Mutating a nanobody against Mycoplasma NusB

The target is the transcription antitermination protein NusB from Mycoplasma: MDSIDKIKKTVNFSYDRMKQRMEYISILYQCELLEKDINIDKLFDDININENKVQTIEKLKFTLPKIKHLLKLATNDRQWEQIEPLIRAILIYGVFEMNFNEPALVINEMINITKIYSPGNAYKFVNGILDKFKR

The starting binder is a 121-residue nanobody: QVQLVETGGGSVQAGDSLTLSCAASERIASFVYIGWYRQVPGKEREPVAALFWRLDIKNYADSVEGRFTISRDNAKNTMYLRMSSLKPEDTAVYYCAADRLTSGGGFYRYWGQGTQVTVSS

Structure prediction before any mutation:
Amino acid sequence: MDSIDKIKKTVNFSYDRMKQRMEYISILYQCELLEKDINIDKLFDDININENKVQTIEKLKFTLPKIKHLLKLATNDRQWEQIEPLIRAILIYGVFEMNFNEPALVINEMINITKIYSPGNAYKFVNGILDKFKR
Amino acid sequence: QVQLVETGGGSVQAGDSLTLSCAASERIASFVYIGWYRQVPGKEREPVAALFWRLDIKNYADSVEGRFTISRDNAKNTMYLRMSSLKPEDTAVYYCAADRLTSGGGFYRYWGQGTQVTVSS
């Protein structure tokens, strides 16, 4: 594989990983916005599901109550419910992925996603909260 | 080749306790997510308890919260499910599972063979 092919593969892999993260964040955003739990059966109807997505969504659903609890403790003087639903979804997913990927990588990816989809300095808040989950 | 072997199942009375063990043929710390599942004949396998290795976030099904405890012993390469206050509805085949991260950002799951737990009223 020549250098150009390696560069193309790396770019495509990064874009695909960002798309995967955004799919999960979108599911969480809908749950936070509508105050509903993850409905796995409905997801099979609504998106293109593969085995990897099923496993990730099942883990996310099973872990979600504990992650929310930890985030409620980590959000200092600010009430969790006063945080914008999209930002809550990004924080939830960030803590989730930090369980199986390098924290600095995950935090950087959550900051990048926040910059794209939320105005102003929300990324600084995301960084400050997620930094509390580093080892 | 990864092997997971469950032991500790058996028949007990309601209110009793059991501890299930799952021995791994490879270092259990090499897995990112480990857990216990159970299956009643004619139904789908359901999660009971699981933990993510890195942050040690332990999760339980609502039906077992407060009664079951998942734990691990890296030195013995073993994970455990301590089950207390057992009920007849806990009767099932219990499976341990361990997941590795794939290069594509997904998970690959290894299963044990299962151990029967029977709780009589």
């Amino acid at each position: 594989m020549d250098s150009i092919d390696k560069i193309k593969k790396t770019v495509n892999f990064s874009y695909d990983r960002m798309k995967q993260r955004m799919e999960y964040i979108s599911i969480l955003y809908q749950c936070e916005l509508l105050e509903k739990d993850i409905n796995i059966d409905k997801l099979f109807d609504d998106i293109n599901i593969n085995e990897n997505k099923v496993q990730t969504i099942e883990k996310l659903k099973f872990t979600l109550p504990k992650i929310k609890h930890l985030l409620k403790l980590a959000t200092n003087d600010r009430q969790w419910e006063q945080i914008e639903p999209l930002i809550r979804a990004i924080l939830i997913y960030g803590v989730f992925e930090m369980n199986f990927n390098e924290p600095a990588l995950v935090i950087n990816e959550m900051i990048n996603i926040t910059k794209i989809y939320s105005p102003g300095n929300a990324y600084k808040f995301v960084n400050g909260i997620l930094d509390k989950f580093k080892r | 080749q990864v092997q997971l072997v469950e032991t500790g199942g058996g028949s007990v009375q309601a209110g009793d306790s059991l501890t299930l063990s799952c021995a791994a043929s490879e270092r259990i710390a090499s897995f990112v997510y480990i857990g216990w599942y159970r299956q009643v004949p004619g139904k789908e396998r359901e999660p009971v308890a699981a933990l993510f290795w890195r942050l040690d976030i332990k999760n339980y099904a609502d039906s077992v919260e407060g009664r079951f405890t998942i734990s691990r012993d890296n030195a013995k390469n073993t994970m455990y499910l301590r089950m207390s206050s057992l009920k007849p509805e806990d009767t099932a085949v219990y499976y341990c599972a361990a997941d590795r991260l794939t290069s594509g950002g997904g998970f690959y799951r290894y299963w044990g063979q299962g151990t029967q737990v029977t709780v009589s009223s």

The site is mostly helical. The nanobody's CDR loops sit against the target's Lys59, Phe62 and Thr63 and a neighbouring patch around Asn99 and Phe100. Numbering runs sequentially along each chain, with no antibody scheme.

Every structure and outcome here comes from computation, not measurement. Each design mutates the best binder so far, called the template, and is compared with it.

1. Q: Does Tyr33Arg represent a predicted improvement in binding? A: No, a large regression. In CDR1, Tyr33 packs against the target's Lys59; with arginine, no reliable complex emerges. Swapping an aromatic surface for a positive charge beside that lysine probably causes repulsion.

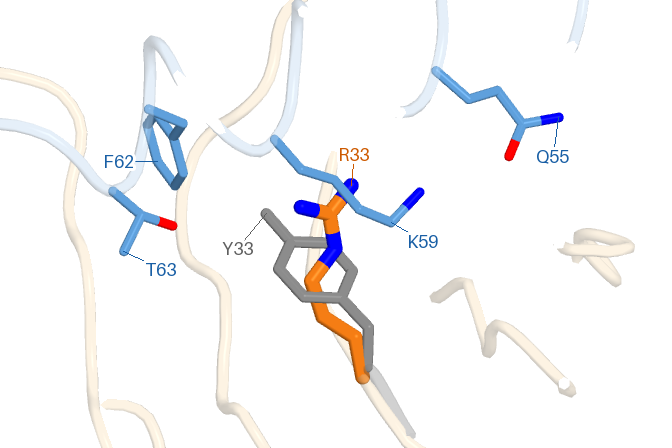
Tyr33Arg overlaid on the template's pose, with the old side chain gray, the new one orange, and target residues including Lys59 and Phe62 blue. These views use one predicted model apiece and draw its polar contacts as dashes; the discussion ignores those that don't recur across predictions.

2. Q: Would you expect Tyr33Lys to help the binder engage NusB? A: No, it should hinder engagement severely. The ring against the target's Lys59 is gone again, and the binder finds no convincing placement. Both cations fare badly, though lost packing could matter as much as charge.

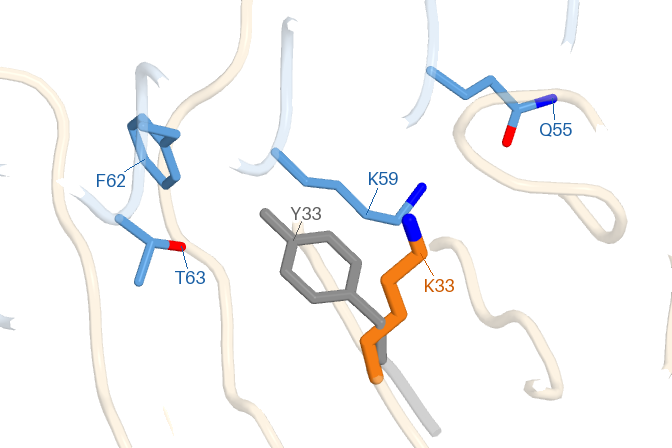
Tyr33Lys overlaid on the template's pose, near the target's Gln55, Lys59, Phe62 and Thr63.

3. Q: Are Ala50Met, Phe52Asp and Arg54His together predicted to improve on the template? A: No, they are a big step backward. In the template's CDR2, Ala50 touches the target's Phe62, Phe52 nestles among Lys59, Thr63, Phe96, Asn99 and Phe100, and Arg54 hydrogen-bonds to the backbone of Met98. The variant has no dependable pose. Burying aspartate in Phe52's place looks costly, but no mutation is isolated.

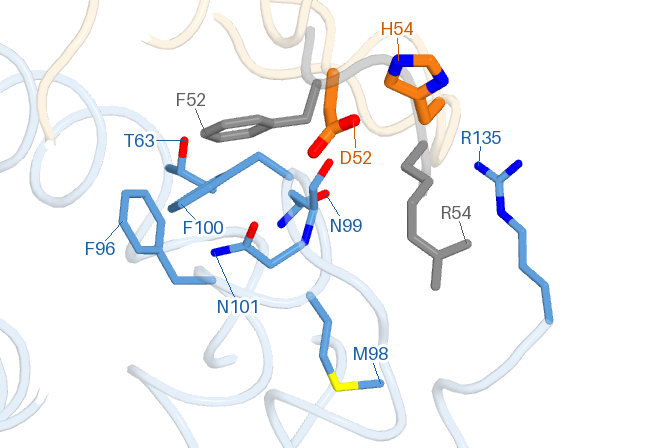
Phe52Asp and Arg54His overlaid on the template's pose, near the target's Phe96, Met98, Asn99 and Phe100.

4. Q: Does Asp56Glu improve predicted binding? A: No, it is neither better nor worse. Asp56 in CDR2 only grazes the target's Arg135, and glutamate makes no lasting contact. The position seems peripheral, and the template stays.

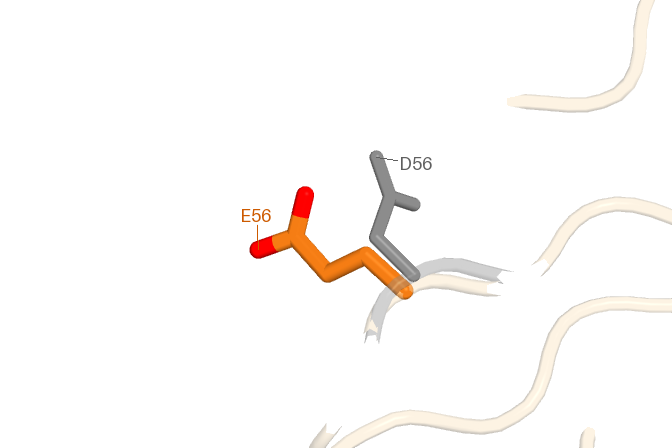
Asp56Glu, with no target residue close enough to draw.

5. Q: Would you expect Ala50Ile to help? A: No, it should hinder engagement. Isoleucine keeps alanine's contact with the target's Phe62 and adds Thr63. The binder's Asn59 gains a hydrogen bond to the backbone of Phe62, while its Lys58 loses a backbone bond to the target's Lys66. The branched side chain may nudge CDR2 out of place.

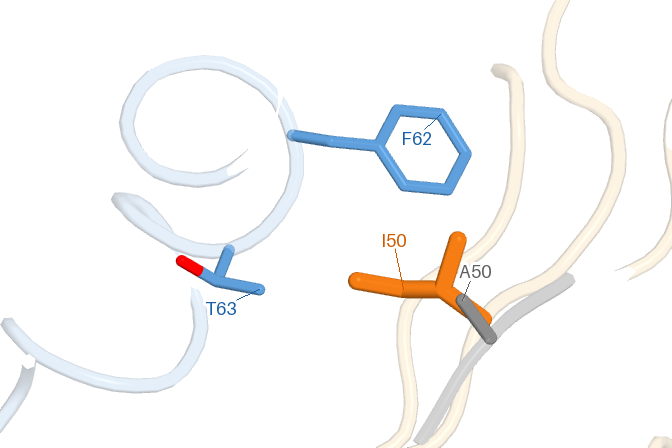
Ala50Ile beside the target's Phe62 and Thr63.

6. Q: Is Arg54Val predicted to beat the template? A: No, it falls far behind. Besides bonding to the target's Met98, Arg54 packs on Asn99 and Pro103 and makes a backbone hydrogen bond with Arg135. Valine yields no credible complex, perhaps because it lacks arginine's reach and polar tip.

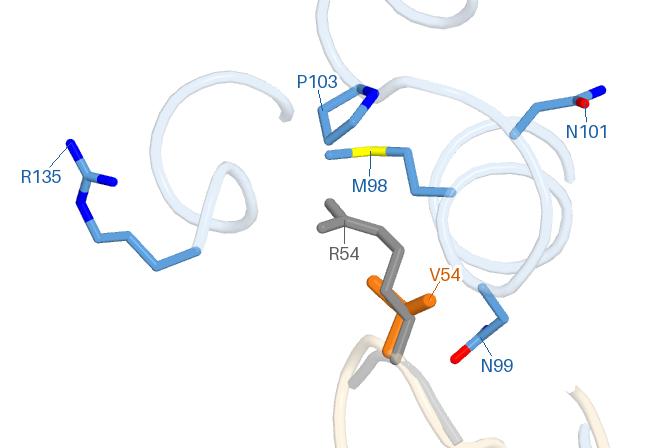
Arg54Val near the target's Met98, Asn99, Pro103 and Arg135.

7. Q: Does Leu55Asp represent a gain in modelled binding? A: No, a large regression. Leu55 in CDR2 rests on the target's Met98 and Asn99; with aspartate, the pose becomes uncertain. A carboxylate is costly to strip of water and probably replaces that greasy contact poorly.

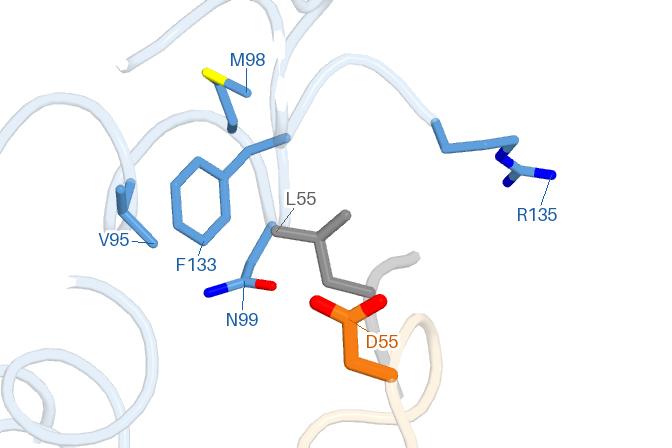
Leu55Asp near the target's Val95, Met98, Asn99 and Phe133.

8. Q: Would you expect Ile57Trp, Asp99Asn and Arg109Gly to help? A: No, they should hinder engagement badly. The template's Ile57 in CDR2 packs on the target's Lys66 and Leu70. In CDR3, Asp99 forms a salt bridge with the target's Lys59, and Arg109 sits near that same positive charge. No trustworthy pose remains. Tryptophan's bulk or the missing salt bridge could be responsible, but the effects cannot be separated.

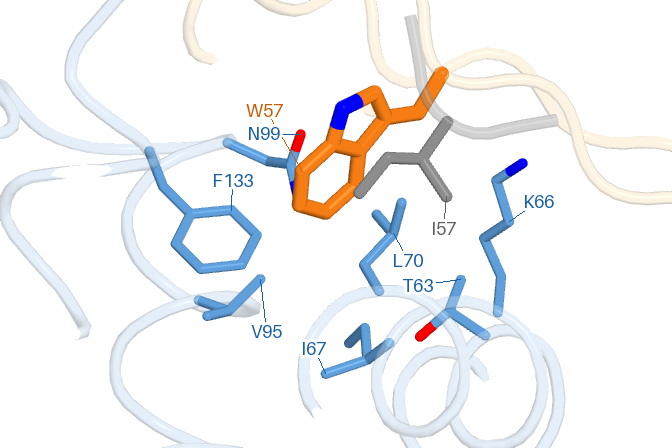
Ile57Trp near the target's Thr63, Lys66, Ile67 and Leu70.

9. Q: Are Tyr33Arg, Leu55Tyr and Arg109Ile predicted to improve on the template? A: No, they are a long step backward. They replace the ring against the target's Lys59, enlarge the residue on Met98 and Asn99, and remove a like charge near Lys59. The complex is again unresolved. Tyr33Arg does comparable damage alone, so this says little about the other two.

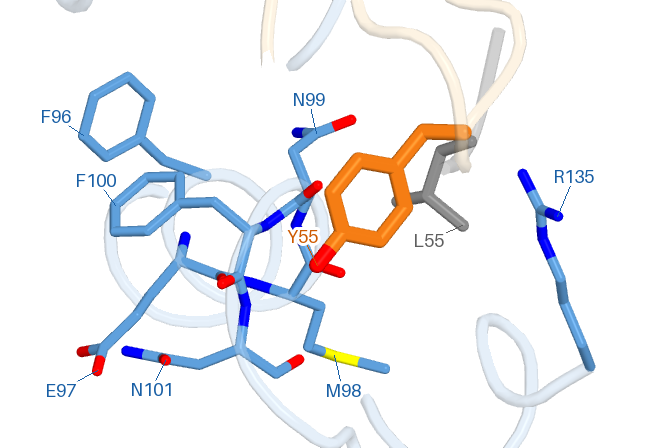
Leu55Tyr overlaid on the template's pose, near the target's Met98, Asn99 and Arg135.

10. Q: Does Arg54Asp improve predicted binding? A: No, it is a severe regression. A negative charge might seem to suit the target's nearby Arg135, yet no reliable pose forms. Like valine, aspartate is short and cannot donate a side-chain hydrogen bond to the target's Met98, suggesting that reach or bonding outweighs charge matching.

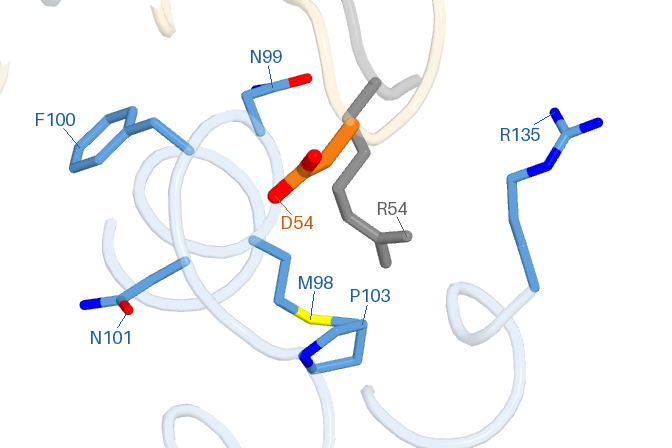
Arg54Asp near the target's Met98, Asn99, Pro103 and Arg135.

11. Q: Would you expect Val32Tyr to help? A: No, it should hinder engagement greatly. Val32 in CDR1 packs on the target's Phe100, and tyrosine leaves the binder without a settled position. There is probably too little room for a ring.

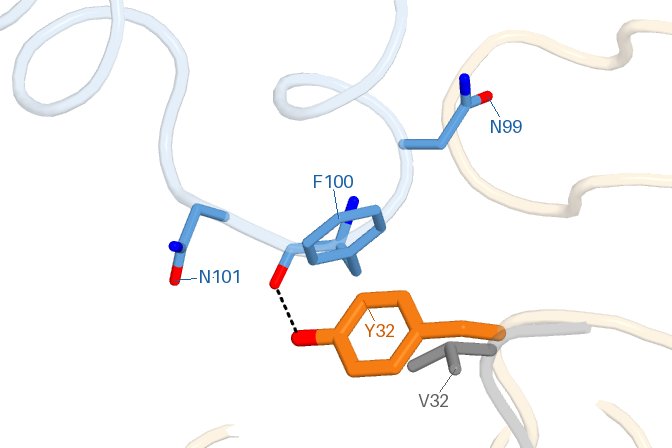
Val32Tyr beside the target's Asn99, Phe100 and Asn101.

12. Q: Is Leu101Phe predicted to improve on the template? A: Yes, an improvement. Both leucine and phenylalanine at this CDR3 position pack on the target's Phe100. The partner is unchanged, but a broad aromatic face may fit that ring better. This design becomes the template.

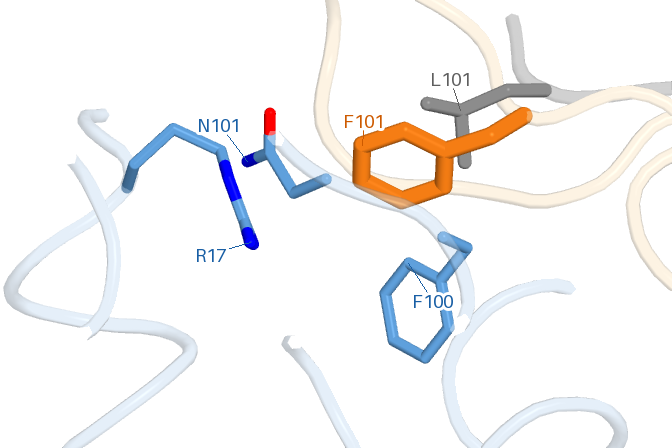
Leu101Phe near the target's Arg17, Phe100 and Asn101.

13. Q: Does Phe52Gly represent a gain in modelled binding? A: No, a regression. Phenylalanine lies against the target's Lys59, Thr63, Phe96, Asn99 and Phe100, whereas glycine merely brushes Asn99. The binder's Asn59 also loses its hydrogen bond to Thr63. Removing the ring likely leaves a hollow in the middle of the interface.

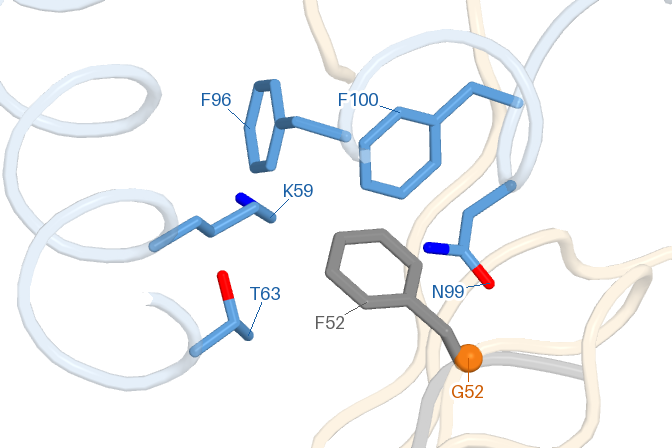
Phe52Gly among the target's Lys59, Thr63, Phe96, Asn99 and Phe100.

14. Q: Would you expect Trp53Thr, Lys58Pro and Ser103Pro to help? A: Yes, they should, and all three enter the template. In CDR2, position 53 makes no steady contact either way, and position 58 still only skims the target's Lys66. In CDR3, the light touch at position 103 shifts from the target's Arg17 to Asn101. The binder's Phe107 gains a backbone hydrogen bond to the target's Asn52, while bonds from its Asn59 to Thr63 and its Gly104 to Gln20 disappear. These contacts do not explain the gain. Prolines may steady the loops, but no single mutation can be credited.

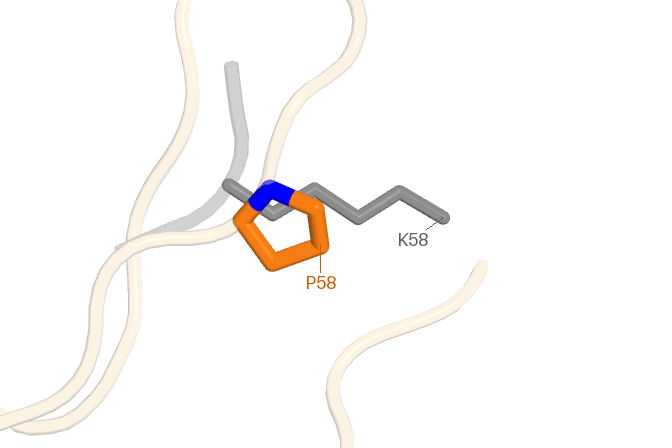
Lys58Pro, with no target residue near enough to show.

15. Q: Are Tyr33Arg, Phe52Gly and Phe101Leu predicted to improve on the template? A: No, they are a major step backward. They remove three rings that pack on the target's Lys59, Phe100 or both, and no convincing complex survives. Each substitution is the less favored option in an earlier single-mutation comparison.

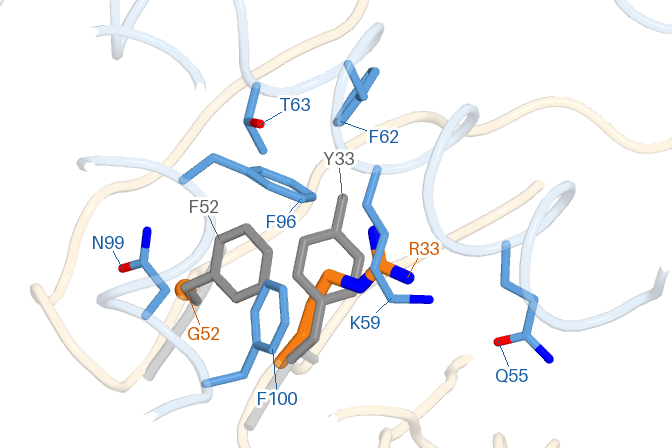
Tyr33Arg and Phe52Gly overlaid on the template's pose, near the target's Lys59, Thr63, Phe96 and Phe100.

The best overall is design 14, carrying Trp53Thr, Lys58Pro, Leu101Phe and Ser103Pro. It has a confidently modelled interface and is predicted to bind far better than the starting nanobody.

Its sequence is: QVQLVETGGGSVQAGDSLTLSCAASERIASFVYIGWYRQVPGKEREPVAALFTRLDIPNYADSVEGRFTISRDNAKNTMYLRMSSLKPEDTAVYYCAADRFTPGGGFYRYWGQGTQVTVSS

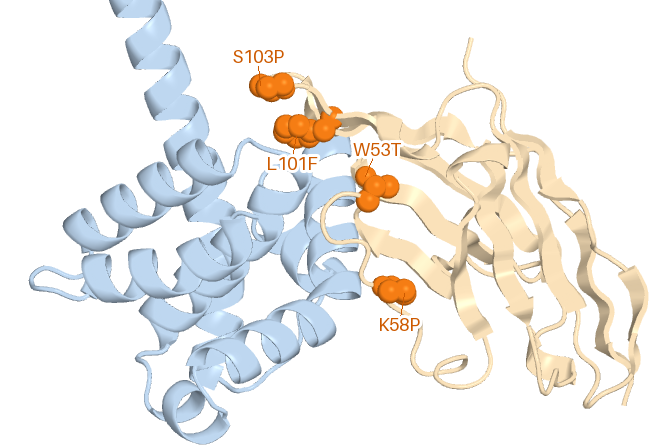
The final complex, with the target pale blue, the binder pale orange, and side chains that differ from the start as orange spheres.

So what does NusB want? The predictions favor hydrophobic cover around its Lys59 and Phe100. The binder's Phe52 and Phe107 touch both, Tyr33 lies against the lysine, and a compact Val32 and aromatic Phe101 meet the phenylalanine. The binder's Asp99 supplies a salt bridge to Lys59, though neither it nor Phe107 is tested alone.

Along CDR2, the predictions favor a small Ala50 against the target's Phe62, and a long Arg54 and nonpolar Leu55 against Asn99. Arg54 retains only that packing in the final model, so its early hydrogen bonds may be dispensable. Ile57 covers the target's Lys66 and Leu70, and the loops accept Thr53, Pro58 and Pro103 as a set. The models disfavor a positive charge at binder position 33, extra bulk at 32 or 50, loss of the ring at 52, short side chains at 54, and aspartate at 55.